# Shaping a minibinder for OsmC

A binder for this site on OsmC, a stress-induced protein from Bacillota, faces a mixed chemical problem. The helical surface places hydrophobic side chains beside lysines and arginines, and covering the former risks stripping water from the latter's charges. Every structure and binding effect described here is a computational prediction, not a measurement.

Target sequence: MIISESEKENYYTKIFSSNAVIFSDVTKEKGGNGESFGPHDLLCASLASCLNITIRMILEHKNIKYDNVIVKVDLDKSDDTKVKFLYNVDILGDISYEIKHRVIDIAKKCPVRRTLSKEIEFEIKENL

Starting 63-residue minibinder: NEMSPEELERFREARRKLKSGEADEEALDEMLDLRLDFFSESEEYEDAGELFVDELWRRKGLQ

Folding the sequences together gives this model.
Amino acid sequence: MIISESEKENYYTKIFSSNAVIFSDVTKEKGGNGESFGPHDLLCASLASCLNITIRMILEHKNIKYDNVIVKVDLDKSDDTKVKFLYNVDILGDISYEIKHRVIDIAKKCPVRRTLSKEIEFEIKENL
Amino acid sequence: NEMSPEELERFREARRKLKSGEADEEALDEMLDLRLDFFSESEEYEDAGELFVDELWRRKGLQ
Repeated sequence: MIISESEKENYYTKIFSSNAVIFSDVTKEKGGNGESFGPHDLLCASLASCLNITIRMILEHKNIKYDNVIVKVDLDKSDDTKVKFLYNVDILGDISYEIKHRVIDIAKKCPVRRTLSKEIEFEIKENL
Repeated sequence: NEMSPEELERFREARRKLKSGEADEEALDEMLDLRLDFFSESEEYEDAGELFVDELWRRKGLQ
């Protein structure tokens, strides 16, 4: 379970679980400090993290050596009726283009991408 | 690239083990090898990709 709790300053926000803490904020133009991830940055971070981990799991399972995995994610909200996640993957190492392409294709099955691809519902619960 | 009858049988057996929760290391290796060698747009192929990735995550204790 993730909990967010207000901090004293502006929109600075503590976000935590049983084993991790991160912070969120808004830009200075919107009344924040502009020093932490914004809420939509956290959506992108979730997908970027999931894709990166999945790619490394696949490479390591096959014993394929790699130097780095870089995933970039952005949101396109220009259309009021939909949101588009734009992403790019770089697998760095002595690996053929064909293998990189195949690994990236398999990584499309990462849990967060599949969750984001479902119909999304919101339910207010009195107790969690 | 299309799977031979023998490759398709291996694919389906690996998929069955993943779906039933009976997959061992050999079933994971087999599925990955087939996914690296072949593309398909079939529902069976796409479903197998999901089962494979879910098993990798399960083994790492991740969600």

The binder's second helix lies against the target's H61, K62 and R102, while its third runs past the target's T54, M57, K109 and R114. Each trial makes replacements in the binder and is compared with the parent sequence, meaning the best design so far.

## Trial 1: D37N and G49K

Is D37N with G49K affinity-enhancing, affinity-reducing or affinity-neutral? Strongly affinity-reducing, by prediction.

Binder position 37 only grazes the target's R102 either way. The binder's G49 hardly reaches the target's K109, whereas K49 packs against K109 and I106 and forms a salt bridge with D105. These gains do not explain the decline, though added positive charge may suit this basic surface poorly.

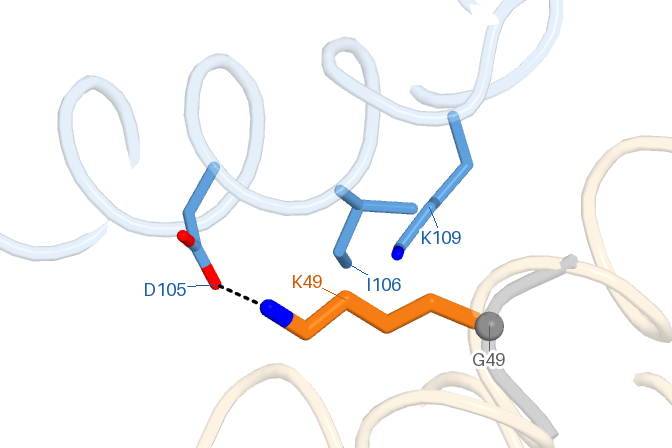
G49K beside the target's D105, I106 and K109, with the old side chain gray, the new one orange and target residues blue. These views use one predicted model apiece and draw its polar contacts as dashes; the text goes by what most predictions agree on, which may be fewer bonds.

## Trial 2: L36W and W57V

Could L36W with W57V cost the binder some of its grip? Yes, the predicted grip loosens greatly.

In the parent sequence, L36 rests on the target's K62, and W57 covers the target's C50, I53, M57 and P111 while hydrogen-bonding to T54. The variant has no reliable bound arrangement. Valine probably leaves that patch underfilled, and tryptophan may crowd position 36.

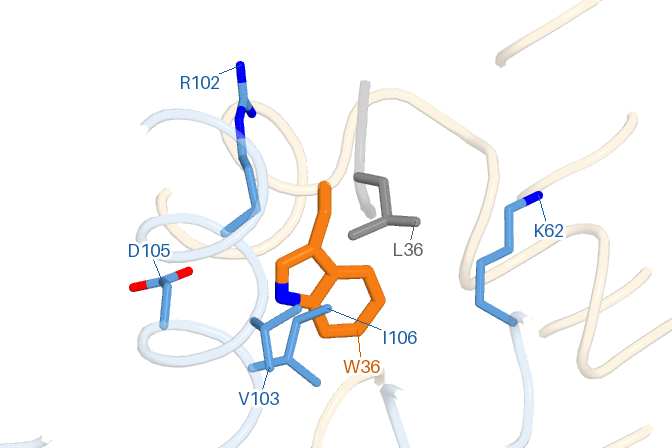
L36W laid onto the earlier design's pose, near the target's K62, R102 and I106.

## Trial 3: L28F and L36F

Is the L28F, L36F variant better, worse or the same as the parent sequence at binding? Worse, the prediction says.

The binder's F28 keeps leucine's contact with the target's H61. F36 extends beyond the target's K62 to I58, I64, R102, V103 and I106. However, the binder's L32, V53 and L56 lose the target's I58, T54 and H61, respectively, suggesting that extra bulk disturbs the surrounding fit.

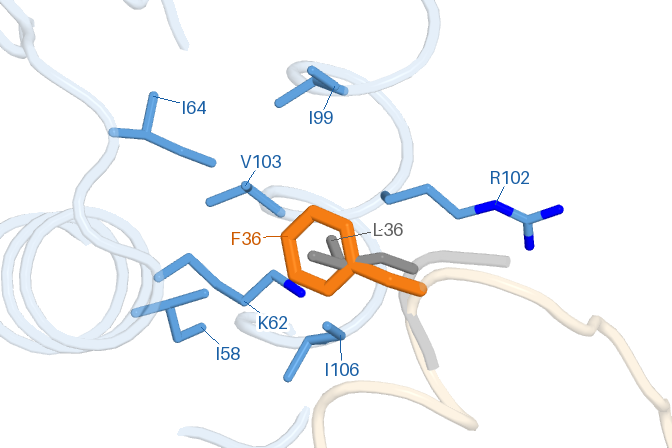
L36F among the target's I58, K62, I64, R102, V103 and I106.

## Trial 4: F38D and E46I

Do F38D and E46I undermine what the parent sequence does well? Yes, they severely undermine predicted binding.

The binder's F38 makes a backbone hydrogen bond to the target's R102, and its E46 a salt bridge with the target's K109. Neither new residue holds a steady contact, and isoleucine cannot pair with a charge. The binder's L32 also leaves the target's I58 and H61, hinting at a wider shift.

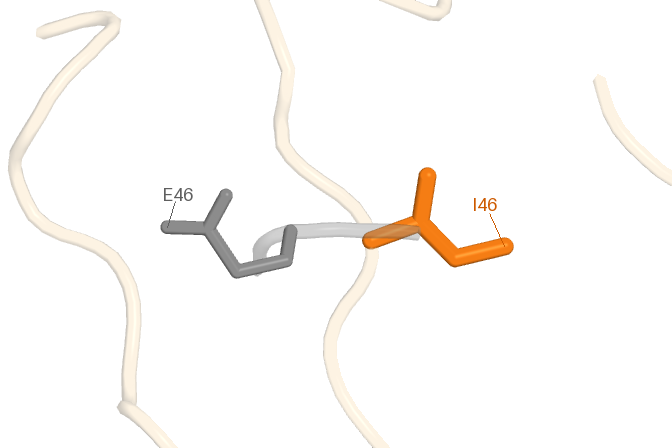
E46I with the old binder laid onto the new pose and no target residue close enough to draw.

## Trial 5: L32D and L56D

Is the L32D, L56D variant a weaker or stronger partner for the target? Much weaker, as modelled.

Both binder leucines pack against the target's I58 and H61, with L32 also reaching K62 and L56 reaching M57. With aspartates, no convincing complex emerges. Burying short, charged side chains against hydrophobic ones is probably too costly.

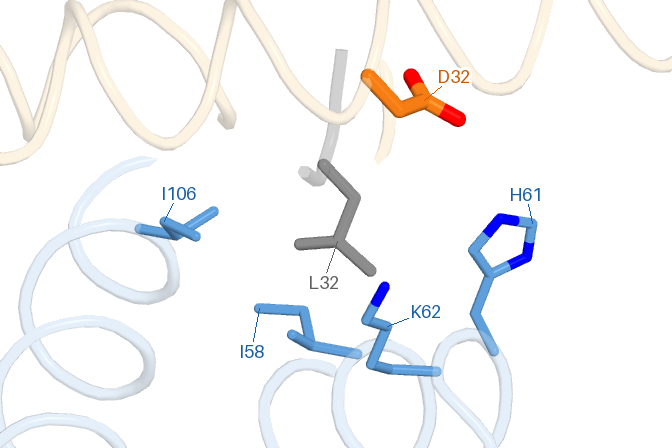
L32D laid onto the earlier design's pose, beside the target's I58, H61 and K62.

## Trial 6: R35M and W57Y

Is R35M with W57Y a neutral change for binding? No, it is predicted to be beneficial.

The binder's M35 gives up arginine's salt bridge with the target's D105, stays against I106 and makes a backbone hydrogen bond to R102. Y57 retains tryptophan's packing on the target's I53, M57 and P111 and its hydrogen bond to T54, adding one to the C50 backbone. The binder's Y45 also gains a hydrogen bond to the target's R102.

Tyrosine's hydroxyl-tipped ring seems well suited to this partly polar patch, although either replacement could account for the gain. Both pass into the parent sequence.

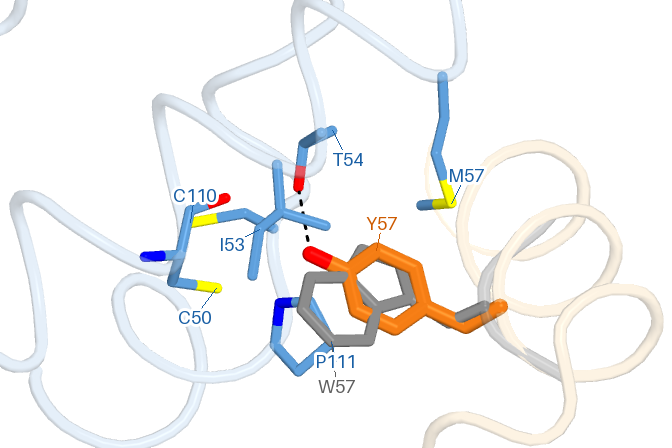
W57Y among the target's C50, I53, T54, M57 and P111.

## Trial 7: L28I and L56Y

Do L28I and L56Y together enhance affinity, reduce it or leave it alone? They reduce computed affinity sharply.

The binder's I28 only brushes the target's H61, on which leucine packed. Y56 hydrogen-bonds to that histidine and keeps the target's M57, but loses I58. The new polar contact may be poor compensation for leucine's fit.

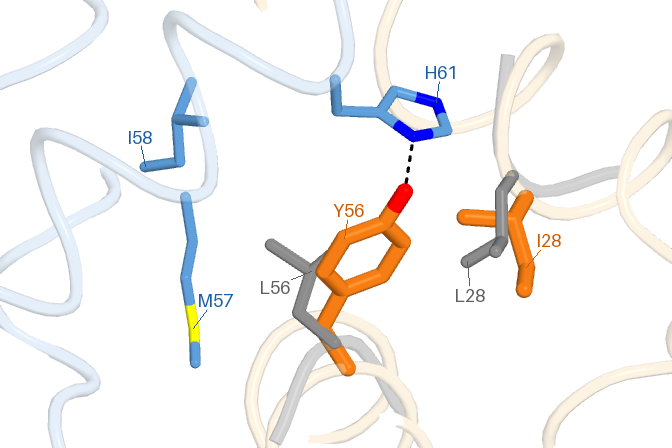
L56Y and L28I beside the target's M57, I58 and H61.

## Trial 8: D54M and L56F

Could D54M with L56F loosen the binder's hold? Yes, the modelled hold loosens considerably.

The binder's M54 rests on the target's R114 but cannot make aspartate's salt bridge. F56 keeps leucine's partners, the target's M57, I58 and H61, yet the binder's L28, V53 and Y57 each lose some packing. Lost charge pairing, a ring that displaces its neighbours, or both could be responsible.

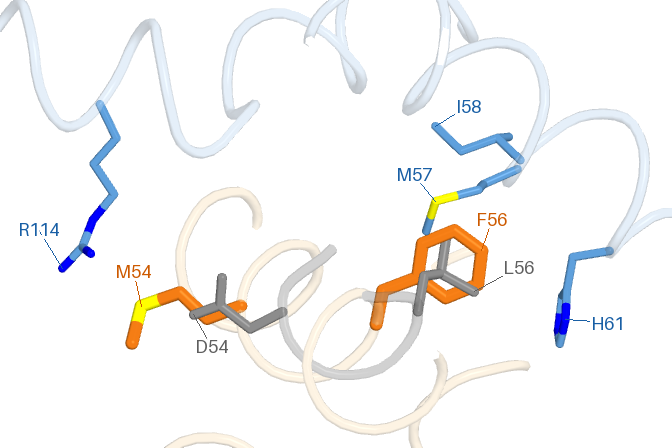
L56F and D54M with the target's M57, I58, H61 and R114.

## Trial 9: L32E and L36D

How does the L32E, L36D variant compare with the parent sequence: better, worse or the same? Far worse in predicted binding.

Both acids form salt bridges with the target's K62, on which the leucines packed, and D36 also pairs with R102. But E32 loses the target's I58, while the binder's D33 loses its own bridge to K62 and F38 its hydrogen bond to R102. The new charge pairs seem to displace existing bonds while sacrificing hydrophobic cover.

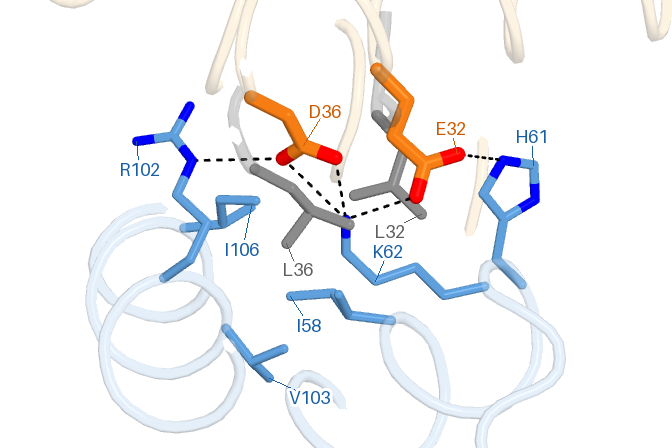
L32E and L36D near the target's I58, H61, K62 and R102.

## Trial 10: E25K and Y57Q

Do E25K and Y57Q erode the parent sequence's hold on the target? Yes, predicted binding declines.

Binder position 25 remains at the fringe of the target's H61. Q57 preserves the hydrogen bond to the target's T54 and packing on M57 and P111, but loses C50 and I53. Glutamine probably fills this patch less completely than tyrosine, though the charge reversal may also matter.

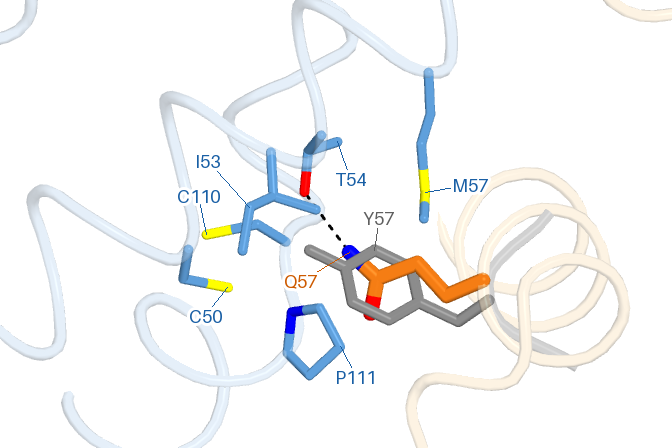
Y57Q beside the target's C50, I53, T54, M57 and P111.

## Trial 11: E25S and M35W

Do E25S and M35W make a weaker or stronger partner? A far weaker one, the prediction suggests.

The binder's S25, like glutamate, scarcely meets the target's H61. W35 loses methionine's contacts with the target's R102 and I106 and merely skims K109. The binder's L32 moves from the target's I58 and H61 to I106, so the large ring may be shifting the helix.

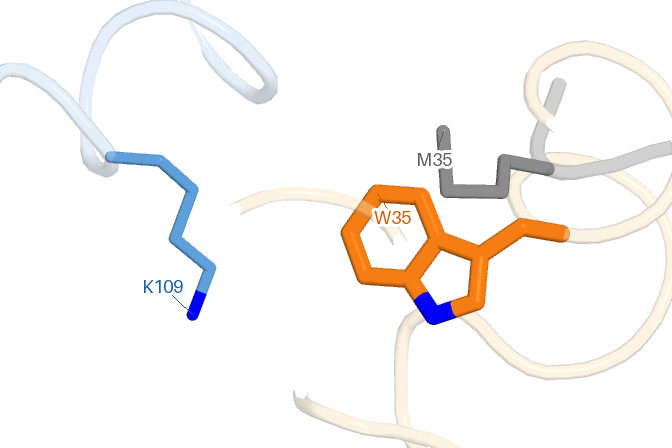
M35W near the target's K109, with the old binder laid onto the new pose.

## Trial 12: D33S and Y57R

Is D33S with Y57R neutral as far as binding goes? No, it is computed to be detrimental.

The binder's S33 trades a salt bridge with the target's K62 for a hydrogen bond, and the binder's D29 switches from the target's H61 to K62. R57 keeps the target's T54, M57 and P111 but loses tyrosine's contacts with C50 and I53. Length alone seems no substitute for the ring.

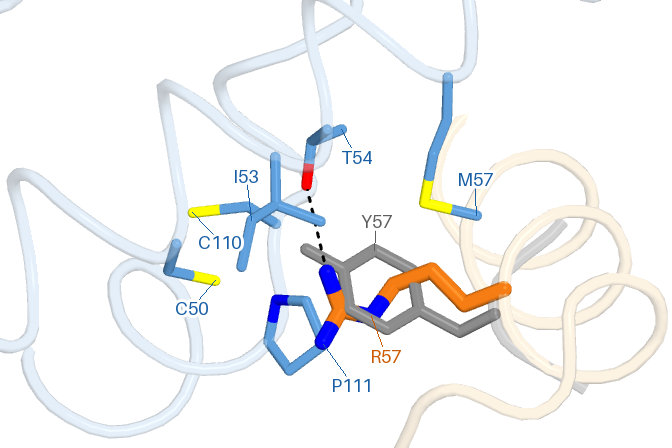
Y57R with the target's C50, I53, T54, M57 and P111.

## Trial 13: L32F and Y57K

Would L32F with Y57K count as affinity-enhancing, affinity-reducing or affinity-neutral? Heavily affinity-reducing, as predicted.

No dependable pose is found, so new contacts cannot be assigned. Phenylalanine may fit badly where the binder's L32 met the target's I58, H61 and K62, while lysine brings a flexible, charged chain to the largely nonpolar patch that tyrosine covered.

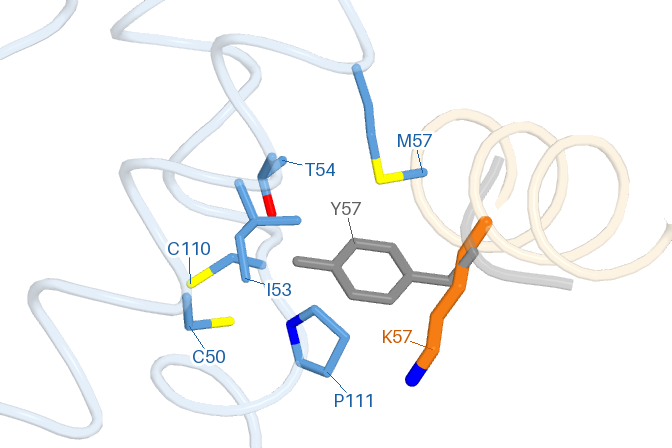
Y57K shown with the target's C50, I53, T54, M57 and P111.

## Trial 14: L28E and G49E

Could L28E with G49E cost the binder some grip? Yes, the expected grip slackens.

The binder's E28 all but loses leucine's contact with the target's H61. E49 reaches beyond glycine to pack on the target's K109 and pair with R102. Lost packing may outweigh that gain. Alternatively, since the lysine variant also fared poorly, position 49 may have little room for a long side chain.

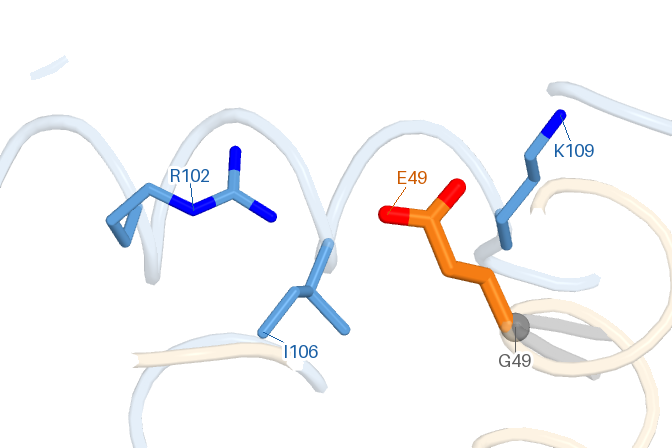
G49E beside the target's R102, I106 and K109.

## Trial 15: L56I and Y57F

Does the L56I, Y57F variant bind better, worse or the same as the parent sequence? Worse, according to the prediction.

The binder's I56 keeps the target's M57 but loses I58 and H61. F57 preserves tyrosine's packing, but without the hydroxyl it loses the hydrogen bonds to the target's T54 and C50 backbone. Both replacements are conservative, yet each removes a specific interaction that could matter.

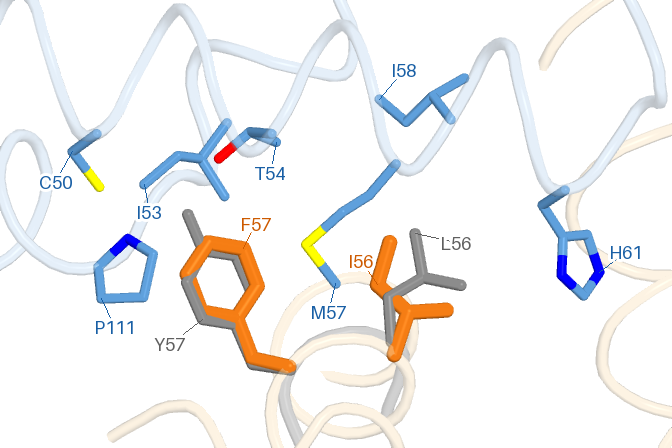
Y57F and L56I with the target's C50, T54, M57, I58 and H61.

## Trial 16: F52N and Y57S

Do F52N and Y57S undercut the parent sequence's strengths? Yes, modelled binding suffers badly.

The binder's F52 packed on the target's I106, and Y57 spanned the patch from the target's C50 to P111. With small polar residues in their places, no trustworthy pose remains. Serine keeps a hydroxyl but presumably lacks tyrosine's reach and hydrophobic surface.

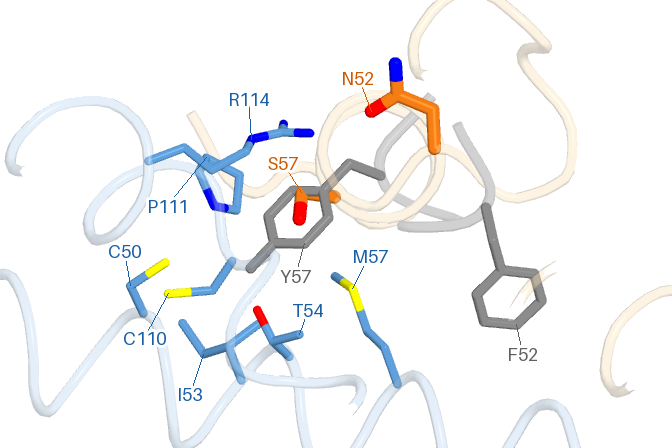
Y57S and F52N shown with the target's C50, T54, M57, P111 and R114.

## Trial 17: L32I and Y57N

Is the L32I, Y57N variant a weaker or stronger partner? Far weaker, by computation.

The binder's I32 retains the target's K62 but loses I58 and H61, perhaps because isoleucine branches closer to the backbone. N57 touches only the target's P111 and makes none of tyrosine's hydrogen bonds. Both patches appear underfilled.

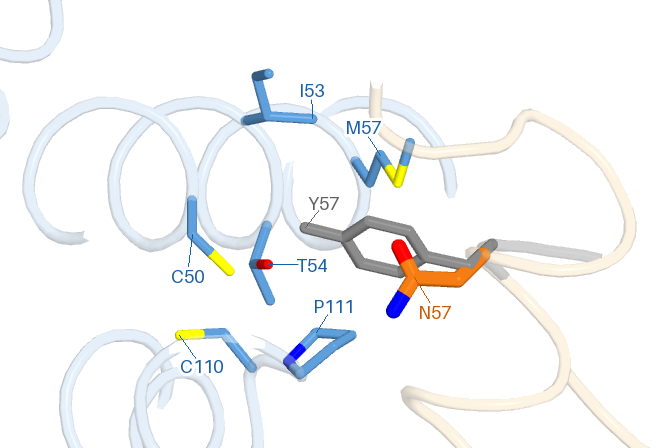
Y57N beside the target's C50, I53, T54, M57 and P111.

## Trial 18: F39E and E46Q

Is F39E with E46Q a neutral change for binding? No, the predicted effect is beneficial.

The binder's F39 lay against the target's R102 and D105. E39 keeps the packing on R102 and adds a salt bridge, although it sits near the like-charged D105. Q46 still packs on the target's K109, exchanging a salt bridge for a hydrogen bond. The new charge pair plausibly helps, but neither replacement is tested alone. Both are kept.

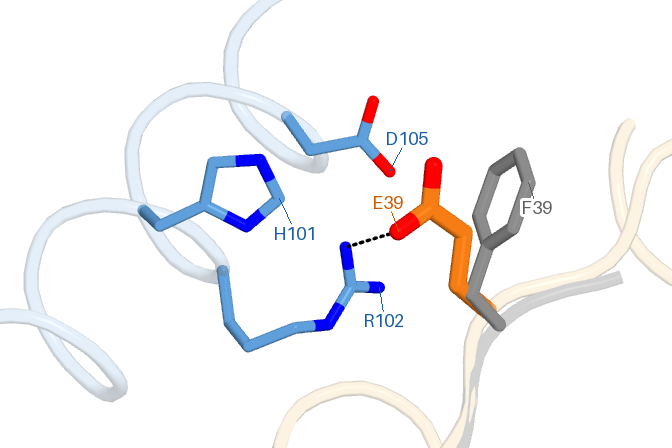
F39E beside the target's H101, R102 and D105.

## What this target wants from a binder

The best design carries R35M, F39E, E46Q and W57Y. It is predicted to bind far better than the starting sequence, with a confidently modelled interface.

Final sequence: NEMSPEELERFREARRKLKSGEADEEALDEMLDLMLDFESESEEYQDAGELFVDELYRRKGLQ

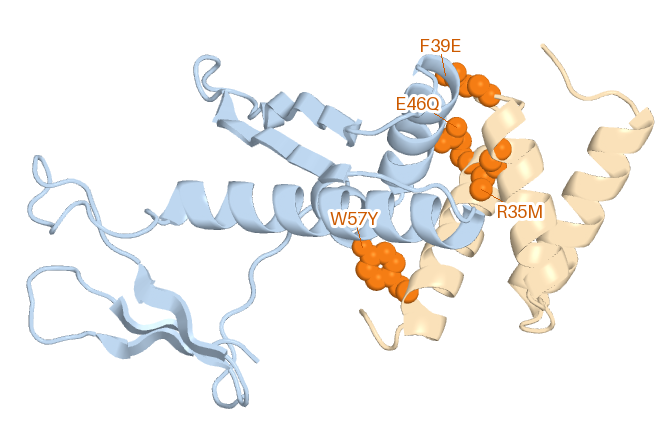
The whole final complex, with the target pale blue, the binder pale orange and side chains that differ from the start as orange spheres.

Because replacements came in pairs, preferences at single positions remain inferences. The predictions favor a hydrophobic centre, with binder leucines at 28, 32, 36 and 56 covering the target's M57, I58, H61 and K62, and the binder's M35 and F52 against the target's I106. At binder position 57 they favor tyrosine, whose ring covers the target's I53, M57 and P111 while its hydroxyl finds polar partners.

Around that centre, they favor acidic or polar partners for the target's basic residues: the binder's D33 for K62, E39 for R102, Q46 for K109, and E50 and D54 for R114.

They disfavor exchanging the central leucines for acids, aromatic rings or isoleucine, putting small or flexible side chains at 57, and placing tryptophan at 35 or long charged residues at 49. Extra contacts appear to be worth little when they disturb the existing fit.